Changes to a minibinder against RNA polymerase subunit sigma-24

The target was RNA polymerase subunit sigma-24 from Actinomycetes, possibly a single domain of it. The site was a mostly helical surface that mixed nonpolar side chains with charged and polar ones. All structures and binding outcomes here were computed, and none was measured.

Target sequence: MPEDEDPIRVIYDASYRRLVGQLYALCGNRGDAEDAVQEAFVQAVYHRRRFLEMDRPEAWLRTVALNRIRKGWRRRALARRVLSQSSAAAPDDGFGLDPDHVALVAALGRLTPVLRETFVLHYVIDLPVATVASELNVAEGTVKARLSRGRVALADLLSDREGADHV

Starting binder, 65 residues: MSIPEKLKEEAEELYEKYGKDDPKMQEKAKKVRKIDYSGYPSFLDIFYLLYFYILLLQLKKKKNQ

The two are predicted to dock like this:
Amino acid sequence: MPEDEDPIRVIYDASYRRLVGQLYALCGNRGDAEDAVQEAFVQAVYHRRRFLEMDRPEAWLRTVALNRIRKGWRRRALARRVLSQSSAAAPDDGFGLDPDHVALVAALGRLTPVLRETFVLHYVIDLPVATVASELNVAEGTVKARLSRGRVALADLLSDREGADHV
Amino acid sequence: MSIPEKLKEEAEELYEKYGKDDPKMQEKAKKVRKIDYSGYPSFLDIFYLLYFYILLLQLKKKKNQ
Repeated sequence: MPEDEDPIRVIYDASYRRLVGQLYALCGNRGDAEDAVQEAFVQAVYHRRRFLEMDRPEAWLRTVALNRIRKGWRRRALARRVLSQSSAAAPDDGFGLDPDHVALVAALGRLTPVLRETFVLHYVIDLPVATVASELNVAEGTVKARLSRGRVALADLLSDREGADHV
Repeated sequence: MSIPEKLKEEAEELYEKYGKDDPKMQEKAKKVRKIDYSGYPSFLDIFYLLYFYILLLQLKKKKNQ
């Protein structure tokens, strides 16, 4: 039946889990990642004709979901000053993560939001430096510096874990 | 070339220079080499590749002390 083969549903079934995983790496919260991806698909339904004519509909969905998450970060930054909490986002084992994945997700959660966002956009979401710079409204040099600092910070965080286990 | 493919190439260079004689890095390299690059790698595979790359950067830094 044509209704059972809705093109947007086909894209949803093919891409939902991948999109949620990519956004989870960014925000550290499965619920927020799922909500953002679901909202992106709501926008795809609202803009159905335009969406189905796109060359890269998954990339558009990712951009919409990312923008939703970035808005949530600005709201949480304000709330953090009021609530004064340091909750570490624990990895959601619904993704079947092994200890090595858990270690990296935890280390990403310990980066500053600016470093984490830049790092995930480039390495996990596969955006070139120029595109990350445009998305974050910063110079390309700033993106490159943040990526370099992110790599150093992650290496230090993972060194503490690997050194404790491996001696 | 995609960023996962570039990251794989950089990681392999670092592995040959700094990690090939480390048994734990040898084990991780085997997992990285199983990643399917014919399409877009899965989230878990990209994360593992990134983890491997960062550990190799750590080894490079240690040897350059």

The binder's third helix made most of the starting interface, from Phe43 against target Gly21 and Ala25 to Lys61 beside target Asp156. Its first helix lay against target Tyr123 and Asp126, and Lys28 in its second helix paired with target Asp100. Each step modified the best design so far, called the parent.

Step 1 changed binder lysine 61 to glutamate, and the estimated affinity was close to the parent's. Reversing the charge removed the salt bridge to target Asp156 and left Glu61 without a stable partner, while packing shifted elsewhere along the helix. The bridge apparently contributed little. The parent was kept.

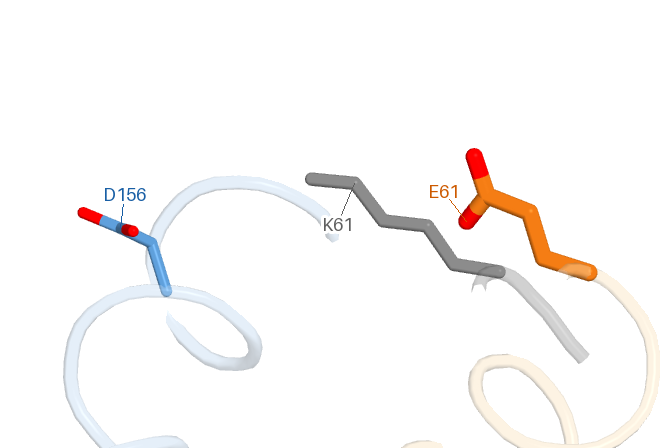
Lysine 61 to glutamate near target Asp156, with the old side chain gray, the new one orange and the target blue. Throughout, dashed lines are the polar contacts of just the one model drawn; the text goes by what most predictions agree on, which may be fewer bonds.

Step 2 changed phenylalanine 47 to leucine, which the prediction placed far above the parent. The ring had touched target Ala25, His101, Leu104, Val105, Leu108 and Val124, whereas leucine touched only His101 and Leu104. The contacts alone did not explain the gain, though a smaller, more flexible nonpolar side chain may have let the helix settle with less strain. Leu47 was carried forward.

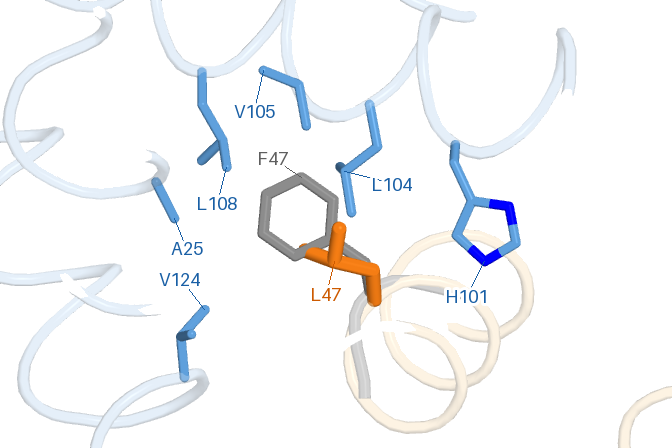
Phenylalanine 47 to leucine among target Ala25, His101, Leu104, Val105, Leu108 and Val124.

In step 3, glutamine 58 to isoleucine gave a binder predicted to engage the target more strongly than the parent. Glutamine had rested against target Ser159. Isoleucine also reached Ala155 and Leu158, a nonpolar patch that probably suited a hydrocarbon better than an amide. Binder Leu55 lost its own contact with that leucine. This design became the parent.

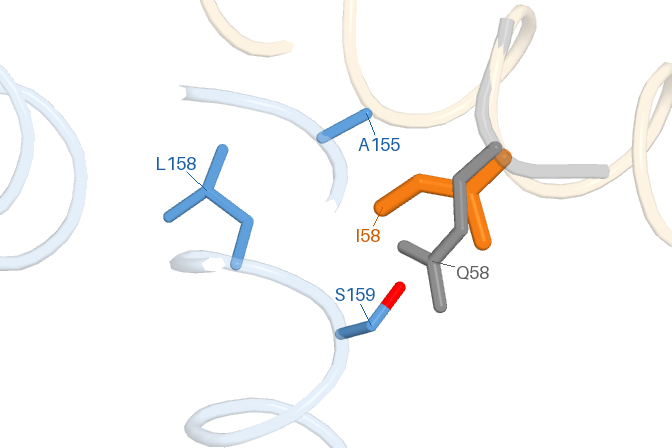
Glutamine 58 to isoleucine beside target Ala155, Leu158 and Ser159.

Step 4 combined lysine 28 to arginine, isoleucine 46 to phenylalanine and leucine 47 to glutamine. Predicted binding fell sharply, and the binder could not be placed reliably on the target. Putting a polar amide where Leu47 had met target His101 and Leu104 may have been costly, as may extra bulk at position 46, but no change was isolated. All were discarded.

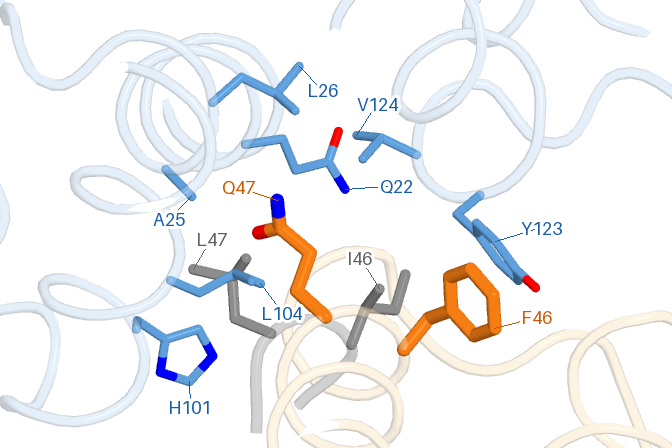
Leucine 47 to glutamine and isoleucine 46 to phenylalanine, with target Ala25, His101, Leu104, Tyr123 and Val124.

Step 5 changed tyrosine 53 to phenylalanine, with an estimated affinity about equal to the parent's. Either ring lay against target Arg151, suggesting that the hydroxyl added little there. Tyr53 stayed.

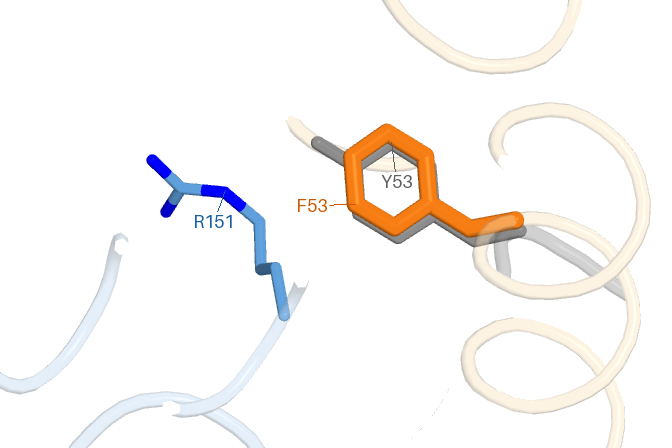
Tyrosine 53 to phenylalanine beside target Arg151.

Step 6 changed leucine 44 to histidine, tyrosine 48 to arginine and leucine 50 to isoleucine. The calculation put this variant level with the parent. His44 kept leucine's contacts with target His101, and added packing on Leu97 and a hydrogen bond to the Phe95 backbone. Arg48 made a backbone hydrogen bond with target His101, but binder positions 48 and 51 stopped bonding to target Asp100. Ile50 kept leucine's partners. Gains and losses may have cancelled, and the parent remained.

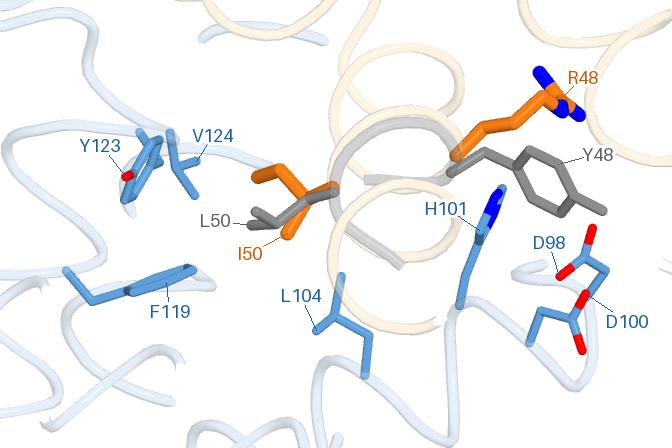
Leucine 50 to isoleucine and tyrosine 48 to arginine, with target Asp100, His101, Leu104, Phe119 and Tyr123.

Step 7 changed isoleucine 3 to threonine, tyrosine 40 to aspartate and leucine 50 to isoleucine. The modelled binder held the target more strongly than the parent did. Thr3 gave up target Leu127 but stayed against His122, Tyr123 and Asp126, and its hydroxyl added a hydrogen bond to that aspartate. Asp40 lost the tyrosine's contacts with target Arg18, Val124 and Asp126. Ile50 still met target Leu104, Phe119 and Tyr123, and binder Phe43 picked up target Phe95. The new hydrogen bond was a plausible contributor, though it was not tested separately. All three changes were carried forward.

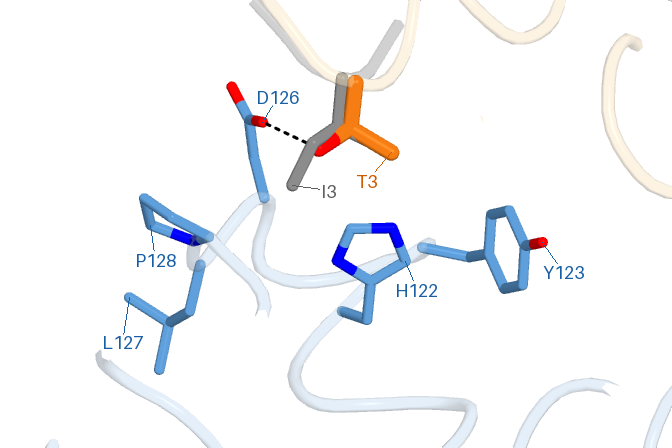
Isoleucine 3 to threonine near target His122, Tyr123, Asp126, Leu127 and Pro128.

For step 8, isoleucine 50 to phenylalanine, computed binding was down by a large margin. The ring kept target Leu104, Phe119 and Tyr123 and reached Leu154 as well, while binder Phe43 came off target Ala25. The ring may have been too large for this nonpolar pocket, disturbing the seating of the helix. Ile50 was retained.

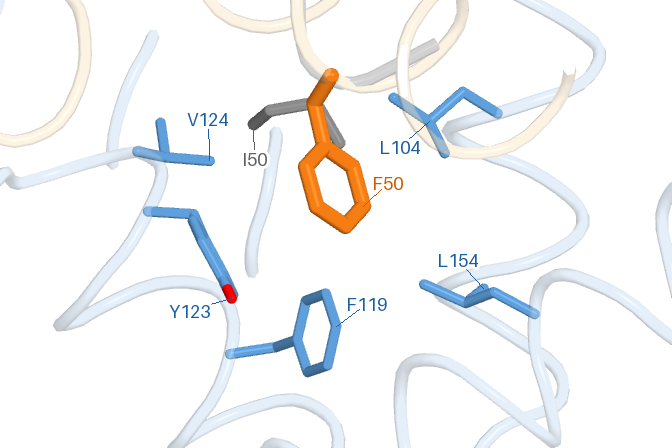
Isoleucine 50 to phenylalanine among target Leu104, Phe119, Tyr123, Val124 and Leu154.

Step 9 combined threonine 3 to arginine, isoleucine 58 to tyrosine and lysine 61 to tyrosine. Affinity was estimated to be near the parent's. Arg3 replaced threonine's hydrogen bonding to target Asp126 with a salt bridge, and bonded to His122. Tyr58 lost target Leu158, and Tyr61 traded the bridge to target Asp156 for packing on Val152 and Ala155. With some added packing elsewhere, the exchanges seemed to balance. None was kept.

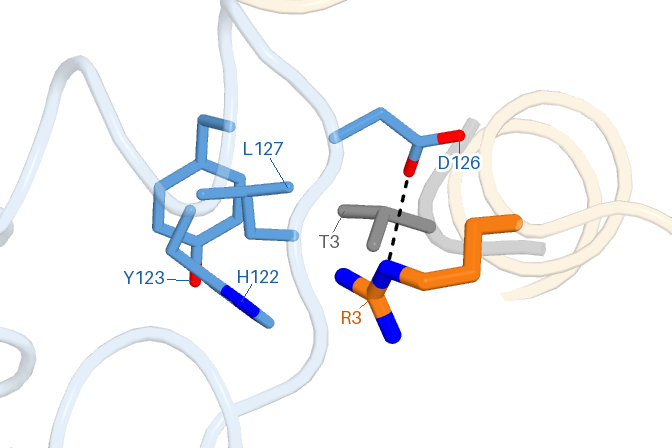
Threonine 3 to arginine near target His122, Tyr123, Asp126 and Leu127.

Step 10 changed leucine 44 to isoleucine, tyrosine 51 to phenylalanine and lysine 62 to arginine, and the prediction ranked it below the parent. Phe51 preserved the ring's packing but, lacking a hydroxyl, lost hydrogen bonds to target Asp100 and Glu162. Ile44 added target Leu97, and Arg62 bonded to target Ser159. The missing hydroxyl was a likely cause, although the other changes could not be excluded. The parent stood.

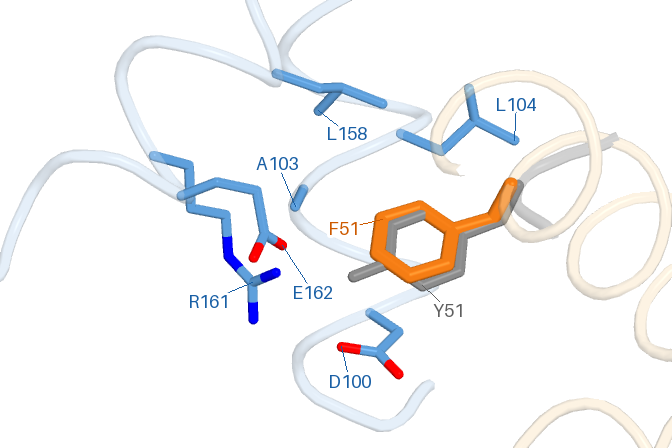
Tyrosine 51 to phenylalanine with target Asp100, Leu104, Leu158 and Glu162.

In step 11, phenylalanine 43 to arginine produced a binder expected to engage the target far less strongly than the parent. Phenylalanine had covered target Gly21, Gln22, Ala25, Phe95 and Val124. Arginine lay on Gly21 and Tyr24 and bonded to the Gly21 backbone, but brought its positive charge close to target Arg30. Lost nonpolar packing and repulsion probably both mattered. The change was dropped.

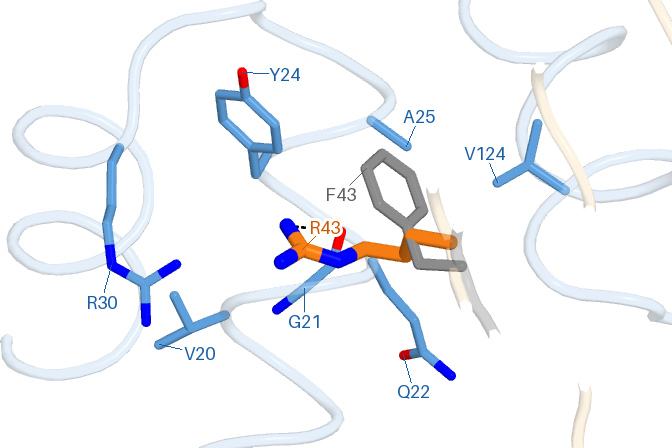
Phenylalanine 43 to arginine near target Gly21, Gln22, Tyr24, Ala25, Arg30 and Val124.

Step 12 combined lysine 28 to glutamate, isoleucine 50 to arginine and tyrosine 51 to histidine. Predicted binding dropped steeply, with no dependable bound arrangement. Judging from the parent, Glu28 would have faced the like charge of target Asp100, Arg50 would have entered a nonpolar pocket, and His51 would have lacked tyrosine's reach. Their effects could not be separated, and the parent was kept.

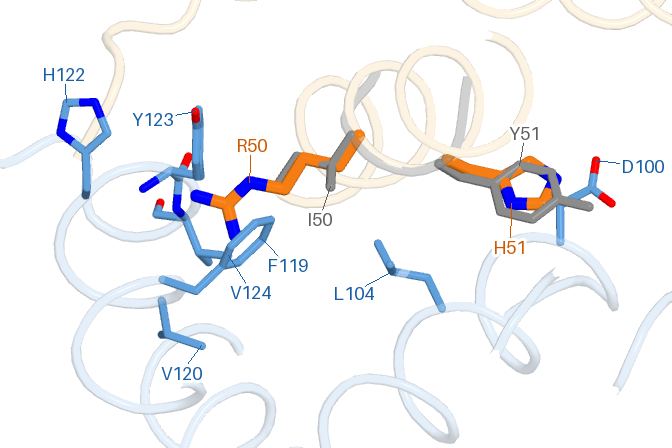
Tyrosine 51 to histidine and isoleucine 50 to arginine, overlaid on the parent's pose with target Asp100, Leu104, Phe119 and Tyr123.

Step 13 changed leucine 7 to tyrosine, leucine 47 to tyrosine and leucine 49 to valine. The calculation placed it far below the parent. Tyr47 regained most of the earlier phenylalanine's contacts and bonded to the backbone of target Gly21 and Ala25. Tyr7 added a bond to the backbone of target Tyr123, while binder Thr3 lost its packing on that residue and His122. Position 49 had no lasting target contact either way. Crowding at position 47 would fit step 2, but Tyr7 could also have interfered. Nothing was carried forward.

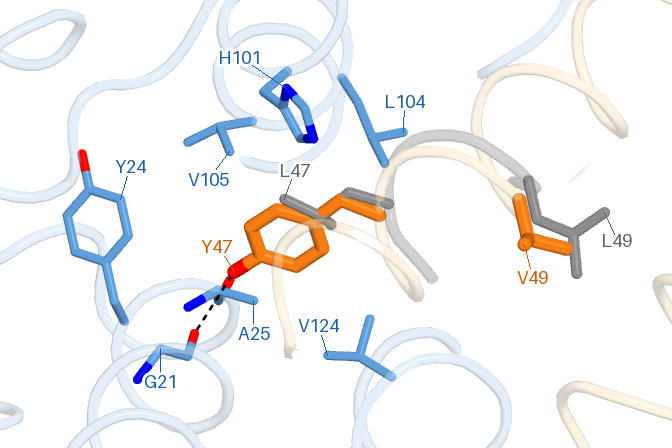
Leucine 47 to tyrosine and leucine 49 to valine, with target Gly21, Ala25, His101, Leu104, Val105 and Val124.

With leucine 44 to asparagine in step 14, computed binding was down. Both residues packed against target His101 and made a backbone hydrogen bond to it, so the contacts did not explain the loss. Partly burying a polar amide may have carried a cost. Leu44 stayed.

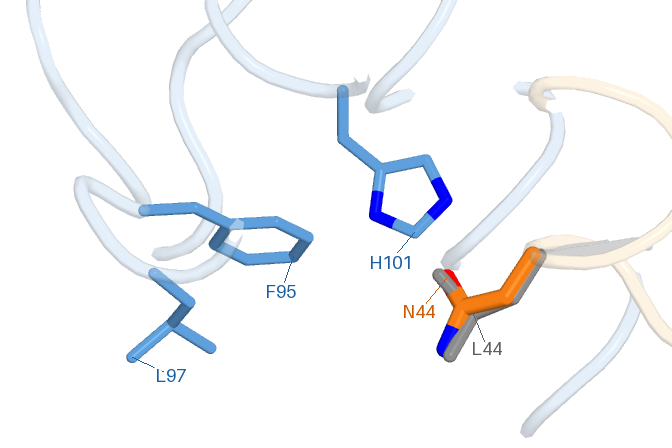
Leucine 44 to asparagine beside target Phe95, Leu97 and His101.

Step 15 changed isoleucine 54 to threonine, and the estimated affinity was lower than the parent's. Threonine kept target Leu154, Ala155 and Leu158 but lost Arg151, and binder Tyr51 no longer bonded to target Glu162. The smaller, more polar side chain probably covered this largely nonpolar patch less well. Ile54 was retained.

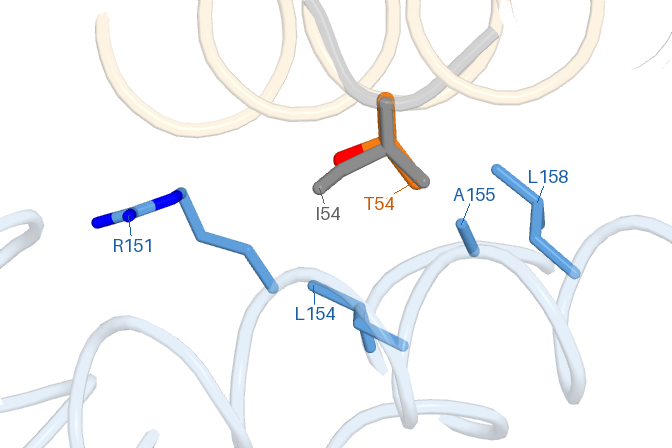
Isoleucine 54 to threonine among target Arg151, Leu154, Ala155 and Leu158.

Step 16 changed phenylalanine 43 to asparagine, which the prediction put below the parent. Asparagine touched target Arg18 and Gly21 and bonded to the Arg18 backbone, leaving Gln22, Ala25, Phe95 and Val124. As with arginine, a hydrogen bond apparently could not replace the ring's broad packing. The milder loss here was consistent with the absence of charge repulsion. The parent remained.

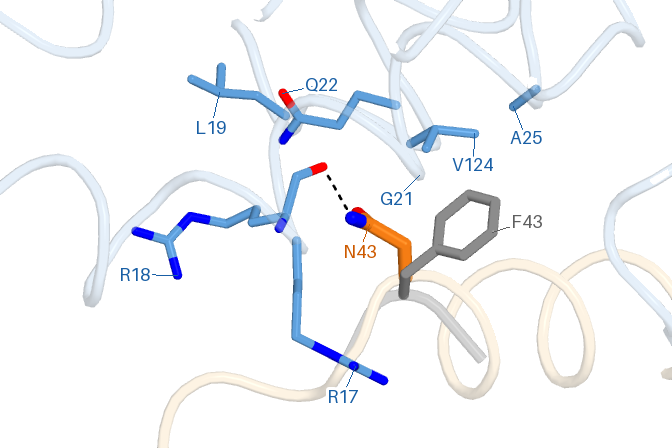
Phenylalanine 43 to asparagine near target Arg18, Gly21, Gln22, Ala25 and Val124.

In step 17, tyrosine 51 to valine gave a binder predicted to engage the target far more weakly than the parent. The modelled complex was too uncertain to read contacts from. Tyrosine had packed against target Asp100, Leu104 and Leu158 while bonding to Asp100 and Glu162, and valine presumably lacked both the reach and the hydroxyl for that role. Tyr51 was kept.

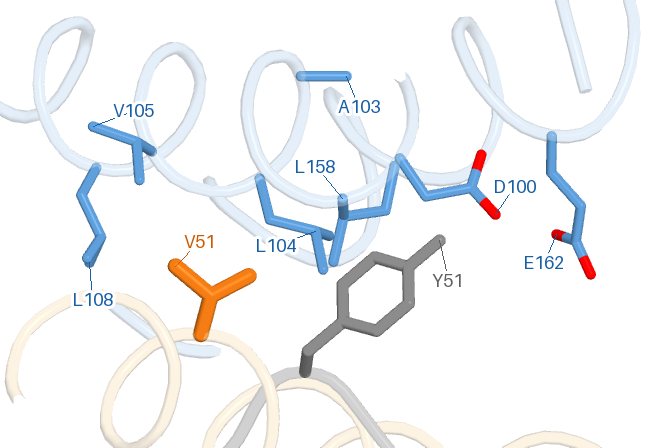
Tyrosine 51 to valine with target Asp100, Leu104, Leu158 and Glu162.

For step 18, isoleucine 50 to tryptophan, predicted binding was far down. No trustworthy placement of the binder emerged. Taken with step 8, this suggested that the space beside target Leu104, Phe119 and Tyr123 was poorly suited to a bulky ring. The change was discarded.

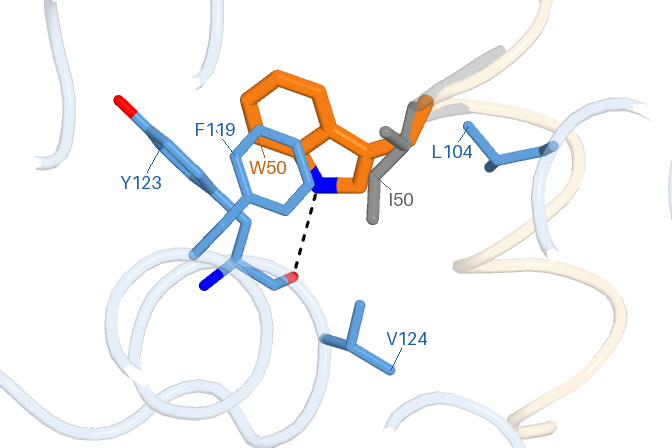
Isoleucine 50 to tryptophan among target Leu104, Phe119, Tyr123 and Val124.

The best design overall came from step 7 and was predicted to bind far better than the starting binder. It carried isoleucine 3 to threonine, tyrosine 40 to aspartate, phenylalanine 47 to leucine, leucine 50 to isoleucine and glutamine 58 to isoleucine.

Final sequence: MSTPEKLKEEAEELYEKYGKDDPKMQEKAKKVRKIDYSGDPSFLDILYLIYFYILLLILKKKKNQ

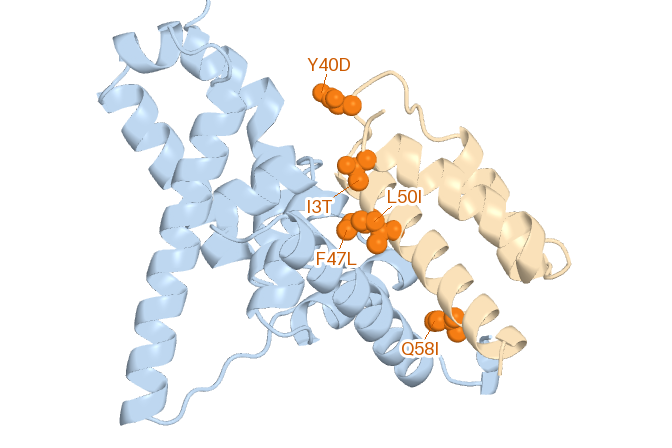
The final complex, with the target pale blue, the binder pale orange and side chains that differ from the start as orange spheres.

The predictions favored a binder whose third helix presented a nonpolar face with closely fitted side chains. That meant leucine at 47 against target His101 and Leu104, isoleucine or leucine at 50 against target Leu104, Phe119 and Tyr123, and isoleucine at 54 and 58 along target Ala155 and Leu158. Rings were preferred at binder Phe43, which covered the patch around target Ala25, and Tyr51, whose hydroxyl reached target Asp100 and Glu162. Threonine at 3, bonded to target Asp126, was favored as part of a combination, while binder positions 53 and 61 tolerated the replacements tried.

The predictions argued against aromatic bulk at binder positions 47 and 50, arginine or asparagine at 43, asparagine at 44, threonine at 54 and a short side chain at 51. Extra contacts were a poor guide by themselves, since the largest predicted gain came from a smaller side chain that touched less of the target.